# Nanobody mutations against a Tessaracoccus response regulatory domain

The target is a response regulatory domain-containing protein from Tessaracoccus.

Target sequence: MSPTVLVVEDDADVRSLIAFALGLDESWRVLTADSVAAALTVLESDGDVDIVLTDGQLGDGTSETVRAAAAPRPVVLLSAWADGPSANRVPETGYAVRIAKPFDPMTLSAALSSALAARSQHPDGE

Starting nanobody, numbered sequentially: EVQLVESGGGQVETGGSLRLSCQASGSTSSIRFIAWFRQRPGKEREFVATILGSSGSTTYGSSVKGRFTISRDNAKSTVYLQMNSLKPEDTAVYYCYAQSRDGQSWGQGTQVTVSS

In silico complex, binder last:
């Protein structure tokens, strides 16, 4: 039984690449959302989501809203490496792991699996 | 539907260069990304590089970063893989892959052989 990931990404090309990489060999059941609003709808209506992979900046908001709605599920943040310390950067606290853009899409499955495994080892949510 | 034809494979000595081409035809405006994969005999397919359809942003596998460059010529509907500083470990069949709104396509592959 494959775990379910919700991929939240407003760029259709990036979203397609991520879904392709995670869907290989049926390792993941992949759900997608192109906005904060769409992600919230999926999270409210699909109790099977195990983990969320989200871009930090979305057309209608940021990953912070998605993370709050996803709790206590682990959330993995995709963030732009080139953003630097400017004001547009999403804080990294509260995320299971951060993946810098540009990323190697073939590493995503392992990163998500590690984040899920870490949650199971620490169930009290400290 | 999208159809892909690779070309440009061949034999080259260690340290040499090759340029692969992937020509796309059909519904090319629907392409989300084009990628190169490679497969050594007896090994699983390995990601090499990708270029996003709209933005043209590129990403590389760690074993080729700094040596390979993916680029495109939209007028020719062609994606290129420039391979420099080639090593025997780069010997493989190289496949072009496209994901589009309507599905996915693989090319038939082109052989690259790097001799010592």
């Amino acid at each position: 039984m494959s775990p379910t990931v919700l991929v939240v990404e407003d760029d259709a090309d990036v979203r397609s690449l991520i879904a392709f990489a995670l869907g290989l060999d049926e390792s993941w059941r992949v759900l997608t959302a192109d906005s904060v609003a769409a992600a919230l709808t999926v999270l409210e209506s699909d109790g099977d989501v195990d983990i969320v992979l989200t871009d930090g900046q979305l057309g209608d908001g940021t990953s912070e809203t998605v993370r709050a709605a996803a709790a206590p599920r682990p959330v993995v943040l995709l963030s732009a490496w080139a953003d630097g310390p400017s004001a547009n950067r999403v804080p990294e606290t509260g995320y299971a792991v951060r993946i810098a853009k540009p990323f190697d899409p073939m590493t995503l499955s392992a990163a998500l699996s590690s984040a899920l495994a870490a949650r199971s080892q620490h169930p009290d949510g400290e | 539907e999208v159809q892909l034809v690779e070309s440009g494979g061949g034999q080259v000595e260690t340290g040499g260069s090759l340029r692969l081409s992937c020509q796309a035809s059909g519904s090319t405006s629907s392409i989300r990304f084009i990628a190169w994969f490679r497969q050594r005999p007896g090994k699983e397919r390995e990601f090499v590089a990708t270029i996003l359809g709209s933005s043209g942003s590129t990403t590389y596998g760690s074993s080729v970063k700094g040596r390979f460059t993916i680029s495109r010529d939209n007028a020719k509907s062609t994606v290129y893989l420039q391979m420099n500083s080639l090593k025997p470990e780069d010997t493989a069949v190289y496949y072009c892959y496209a994901q589009s709104r309507d599905g996915q396509s693989w090319g038939q592959g082109t052989q690259v052989t790097v001799s010592s």

All structures here are computed, and each mutation's effect is inferred from how a model rates the interface, not from measurement.

## Aspartate in place of Tyr97

What does aspartate in place of the binder's Tyr97 do? Predicted affinity decreases. In the parent, the best design so far, this CDR3 tyrosine rests against the target's Phe20. The mutant has no reliable pose, but a short, charged side chain is probably a poor partner for that ring.

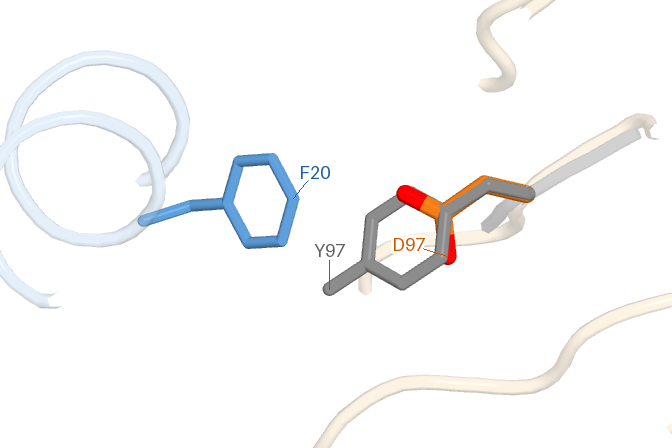
Aspartate in place of Tyr97, overlaid on the parent's pose near Phe20, with the old side chain gray, the new one orange and the target blue. In every panel, a dashed line is a polar contact in that particular model; the text counts only contacts that most of the models share.

## Leucine in place of Phe33, phenylalanine in place of Leu52

What if these two binder residues trade side chains? The mutant is expected to be a weaker binder. Phe33 in CDR1 lies against the target's helix at Ser16, Leu17 and Phe20, while Leu52 in CDR2 meets its Asp13. The model cannot place the mutant with confidence, and either mutation could be responsible.

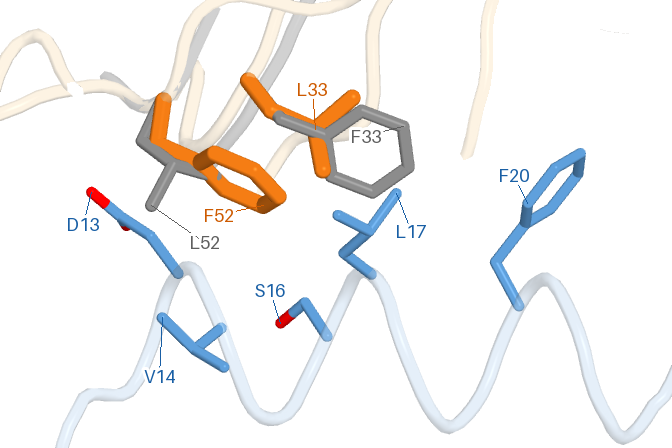
Leucine in place of Phe33 and phenylalanine in place of Leu52, overlaid on the parent's pose beside target Asp13, Ser16, Leu17 and Phe20.

## Tyrosine in place of Phe33, threonine in place of Gly53

How does the binder fare with these two polar additions? They are predicted to diminish binding. One puts a hydroxyl on the ring facing the target's helix; the other adds a branched side chain where CDR2 makes a backbone hydrogen bond to the target's Asp13. No dependable pose emerges to separate their effects.

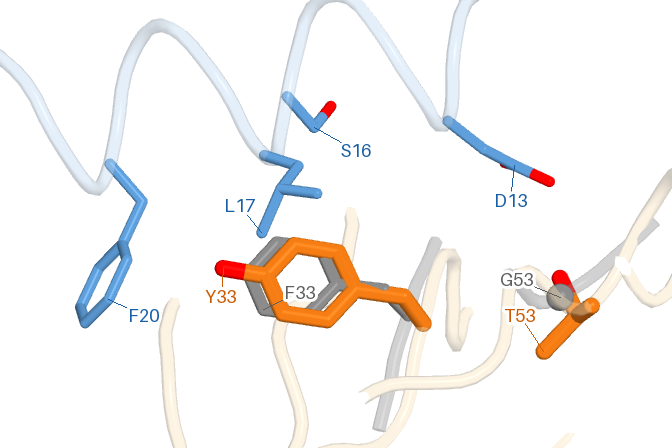
Tyrosine in place of Phe33 and threonine in place of Gly53, overlaid on the parent's pose beside target Asp13, Ser16, Leu17 and Phe20.

## Tyrosine in place of Phe33, phenylalanine in place of Leu52

And if the same tyrosine comes with phenylalanine at 52? This mutant is inferior by the score, and its pose is uncertain. Both side chains grow where the parent already touches the target's helix, so crowding is plausible.

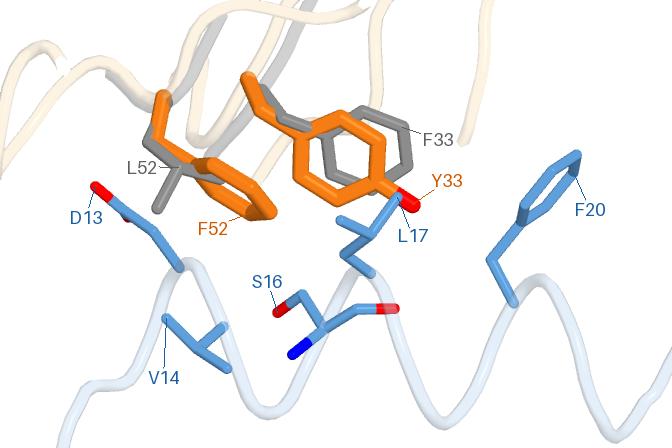
Tyrosine in place of Phe33 and phenylalanine in place of Leu52, overlaid on the parent's pose beside target Asp13, Ser16, Leu17 and Phe20.

## Tyrosine in place of Phe33

What does the tyrosine do alone? It is predicted to weaken binding, again with no trustworthy pose. The hydroxyl may lack room or a polar partner near the target's Leu17 and Phe20. This mutation could account for both preceding losses, leaving its companions unjudged.

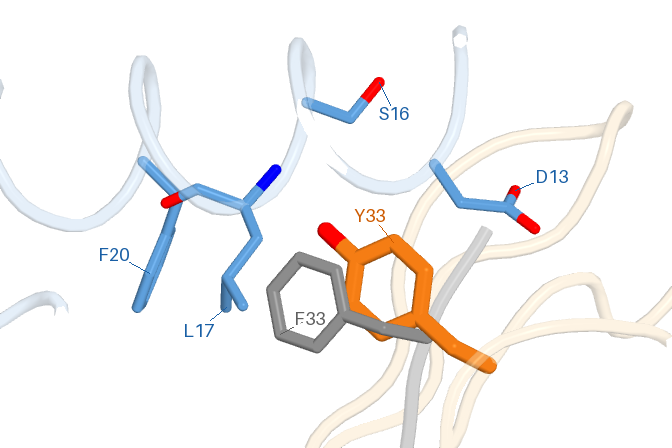
Tyrosine in place of Phe33, with target Asp13, Ser16, Leu17 and Phe20.

## Tryptophan in place of Thr59

What follows from a large ring at this CDR2 position? Predicted affinity increases greatly. Threonine only grazes the target's Phe103, Asp104 and Pro105. Tryptophan reaches Val14 and Leu17 on the helix as well as Lys101, Pro102 and Phe103 in a loop, and the binder's Ser62 gains a hydrogen bond to target Asp104. The broad indole appears to fill a largely nonpolar space between helix and loop. This mutant becomes the parent.

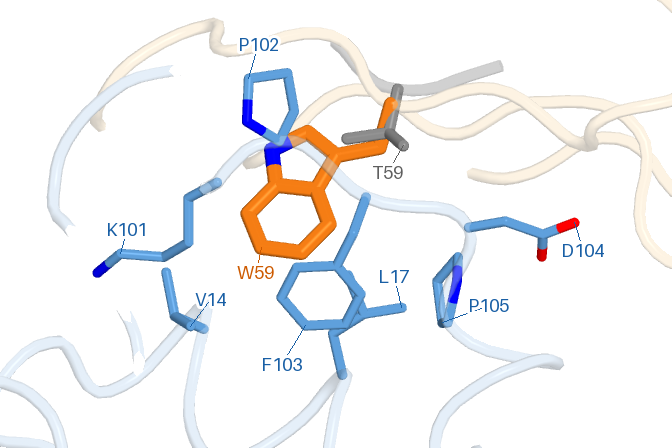
Tryptophan in place of Thr59, with target Val14, Leu17 and Lys101 through Pro105.

## Arginine in place of Gly53

How does a positive charge play out beside the target's Asp13? The mutant is predicted to bind more weakly. Arginine keeps glycine's backbone hydrogen bond to Asp13 but adds no salt bridge. The contacts do not explain the loss, though the long side chain may be awkward to accommodate.

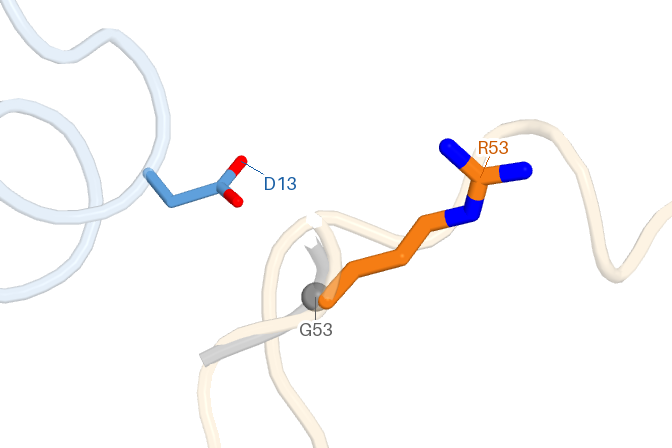
Arginine in place of Gly53, with target Asp13.

## Serine in place of Gly53, glutamate in place of Gln99

What about serine in CDR2 together with glutamate in CDR3? The pair is predicted to boost binding. Ser53 retains the backbone bond to the target's Asp13, and the binder's Leu52 now also packs against Val14. Gln99 brushes the target's Ser16 and Phe20, whereas glutamate brushes only Phe20. CDR2 may sit more snugly, but neither mutation can be credited alone. Both are carried forward.

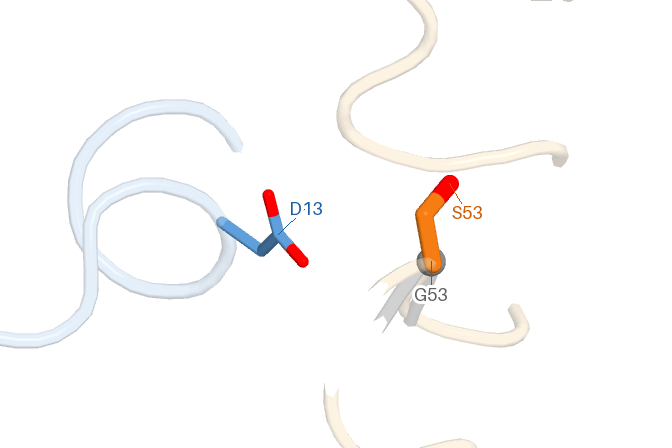
Serine in place of Gly53, with target Asp13.

## Glycine in place of Leu52

What happens without a side chain at 52? Predicted affinity decreases sharply, and no reliable pose remains. In this parent, leucine covers the target's Asp13, Val14 and Leu17. Glycine cannot supply that packing and may also loosen CDR2.

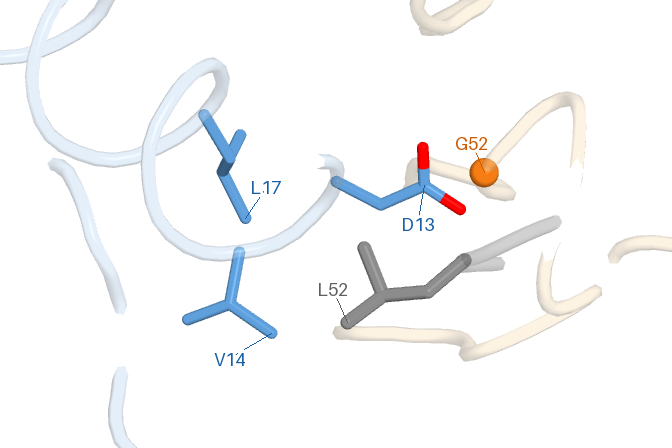
Glycine in place of Leu52, with target Asp13, Val14 and Leu17.

## Lysine in place of Arg32, asparagine in place of Ser54

What comes of these two chemically conservative mutations? The mutant is expected to be a much weaker binder. Arg32 in CDR1 lies along the target's Ala12, Asp13 and Ser16; lysine offers just a hydrogen bond to Ser16. Ser54 in CDR2 bonds to Asp13 through both backbone and side chain, while asparagine keeps only the backbone bond. Either loss around Asp13 could matter.

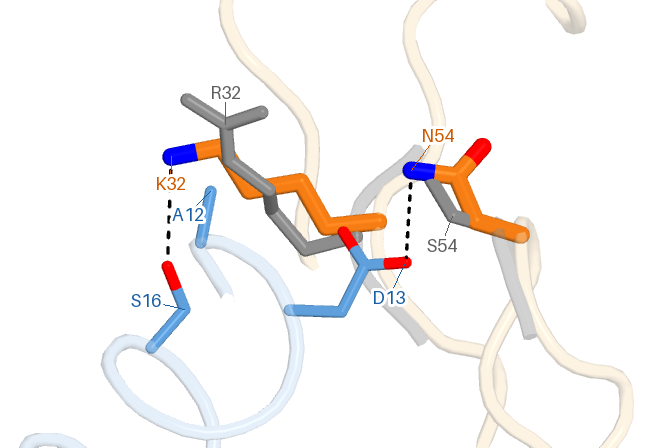
Lysine in place of Arg32 and asparagine in place of Ser54, with target Ala12, Asp13 and Ser16.

## Phenylalanine in place of Tyr97, histidine in place of Glu99

How does CDR3 respond to this pair? The mutant is predicted to bind more tightly. Phe97 preserves tyrosine's contact with the target's Phe20, and His99 packs against that ring, which glutamate hardly reaches. The binder's Gln104 joins them. Fuller enclosure of Phe20 is a likely reason, although the two mutations are not separated. Both enter the parent.

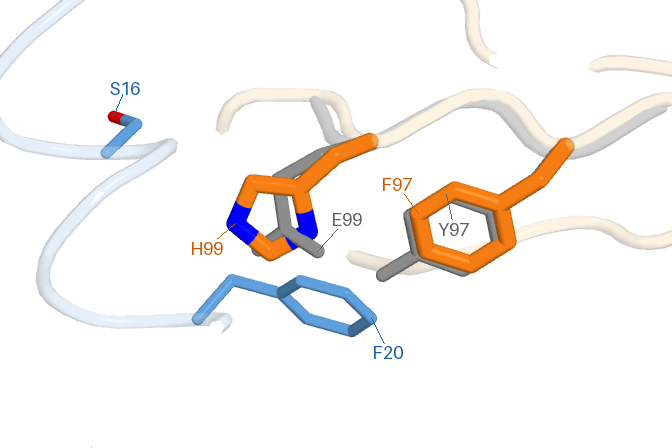
Phenylalanine in place of Tyr97 and histidine in place of Glu99, with target Ser16 and Phe20.

## Tyrosine in place of Phe33, arginine in place of Ser53

How do these mutations behave together in the new parent? Predicted affinity falls steeply. Tyr33 still meets the target's Ser16 and Leu17 but loses Phe20, and Arg53 merely skims Asp13, without serine's backbone bond. The binder's Arg32 also slips off Ala12 and Ser16. Both residues score poorly alone in earlier parents, so each may contribute.

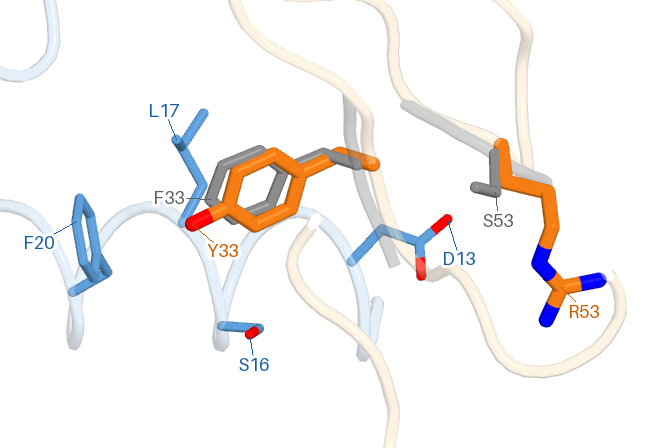
Tyrosine in place of Phe33 and arginine in place of Ser53, with target Asp13, Ser16, Leu17 and Phe20.

## Glycine in place of Phe33

What if the ring at 33 is removed altogether? This is predicted to diminish binding greatly, and the model finds no convincing pose. Glycine has no side chain to cover the target's Ser16, Leu17 and Phe20. Taken with the tyrosine result, this suggests a site closely matched to phenylalanine.

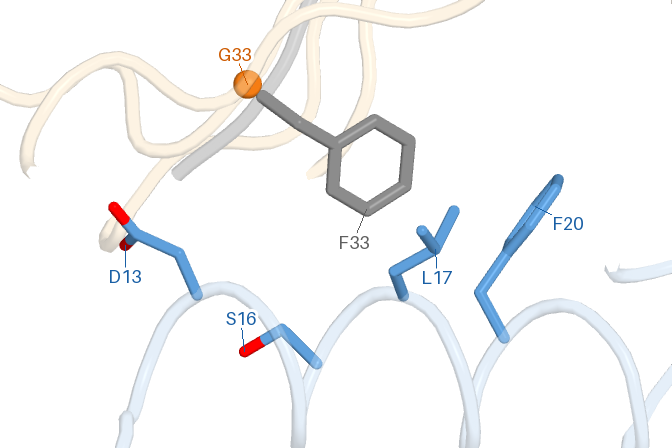
Glycine in place of Phe33, overlaid on the parent's pose beside target Asp13, Ser16, Leu17 and Phe20.

## Tyrosine in place of Leu52

What does a larger, aromatic residue do at 52? The mutant is far inferior by the score and cannot be confidently placed. Leucine here fits against the target's Asp13 and Val14. Since glycine also fares badly, the space seems to suit a medium-sized nonpolar side chain.

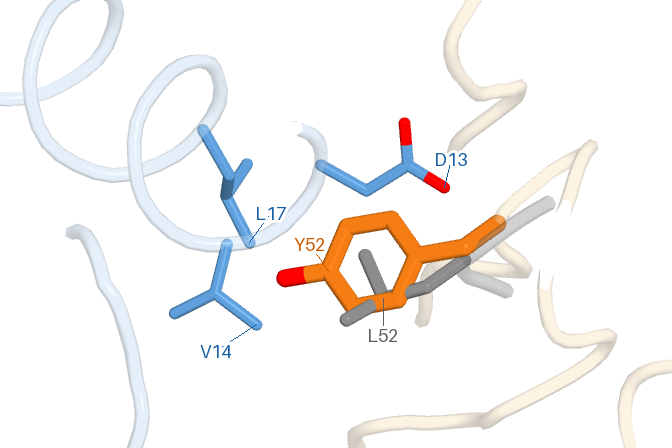
Tyrosine in place of Leu52, with target Asp13, Val14 and Leu17.

## Lysine in place of Arg32, asparagine in place of Ser53

What results when lysine at 32 accompanies asparagine at 53? The mutant is predicted to bind much more weakly, with an uncertain pose. The mutations may disturb arginine's packing on the target's Ala12, Asp13 and Ser16, or serine's backbone bond to Asp13. Lysine appears in two large losses but never alone, so its role remains unproven.

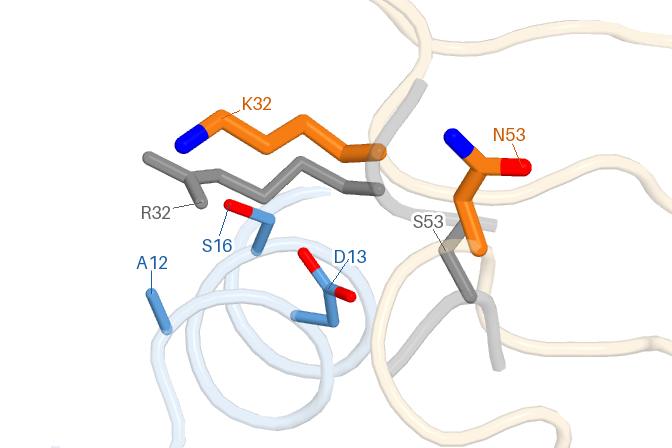
Lysine in place of Arg32 and asparagine in place of Ser53, with target Ala12, Asp13 and Ser16.

## The resulting design

The best design carries serine in place of Gly53, tryptophan in place of Thr59, phenylalanine in place of Tyr97 and histidine in place of Gln99. Its interface is confidently modelled, and it is predicted to bind far more tightly than the starting nanobody.

Its sequence: EVQLVESGGGQVETGGSLRLSCQASGSTSSIRFIAWFRQRPGKEREFVATILSSSGSTWYGSSVKGRFTISRDNAKSTVYLQMNSLKPEDTAVYYCFAHSRDGQSWGQGTQVTVSS

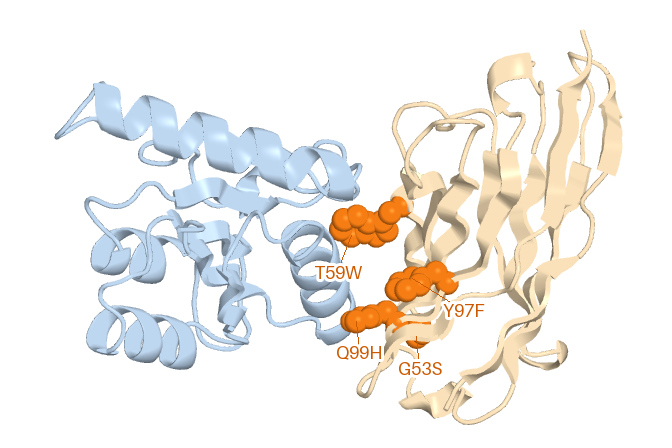
The whole final complex, with the target pale blue, the binder pale orange and the side chains that differ from the start as orange spheres.

## What this target wants

The predictions favor a large aromatic residue at binder position 59, spanning the target's Val14 and Leu17 and its Lys101–Phe103 loop; tryptophan there is the clearest single gain. They also favor surrounding the target's Phe20 with rings, supplied by the binder's Phe33, Phe37, Phe97 and His99.

Around the target's Asp13, the preferred binder has Arg32, a medium nonpolar Leu52, and small residues at 53 and 54 that hydrogen-bond to the aspartate. Unvaried binder residues complete the modelled interface: Thr50 on Leu17, Phe47 on Pro105 and Met106, and Ser62 bonded to Asp104.

The predictions argue against tyrosine or glycine at 33 or 52, arginine at 53 and aspartate at 97. Lysine at 32 and asparagine at 53 or 54 are also suspect, though seen only in pairs.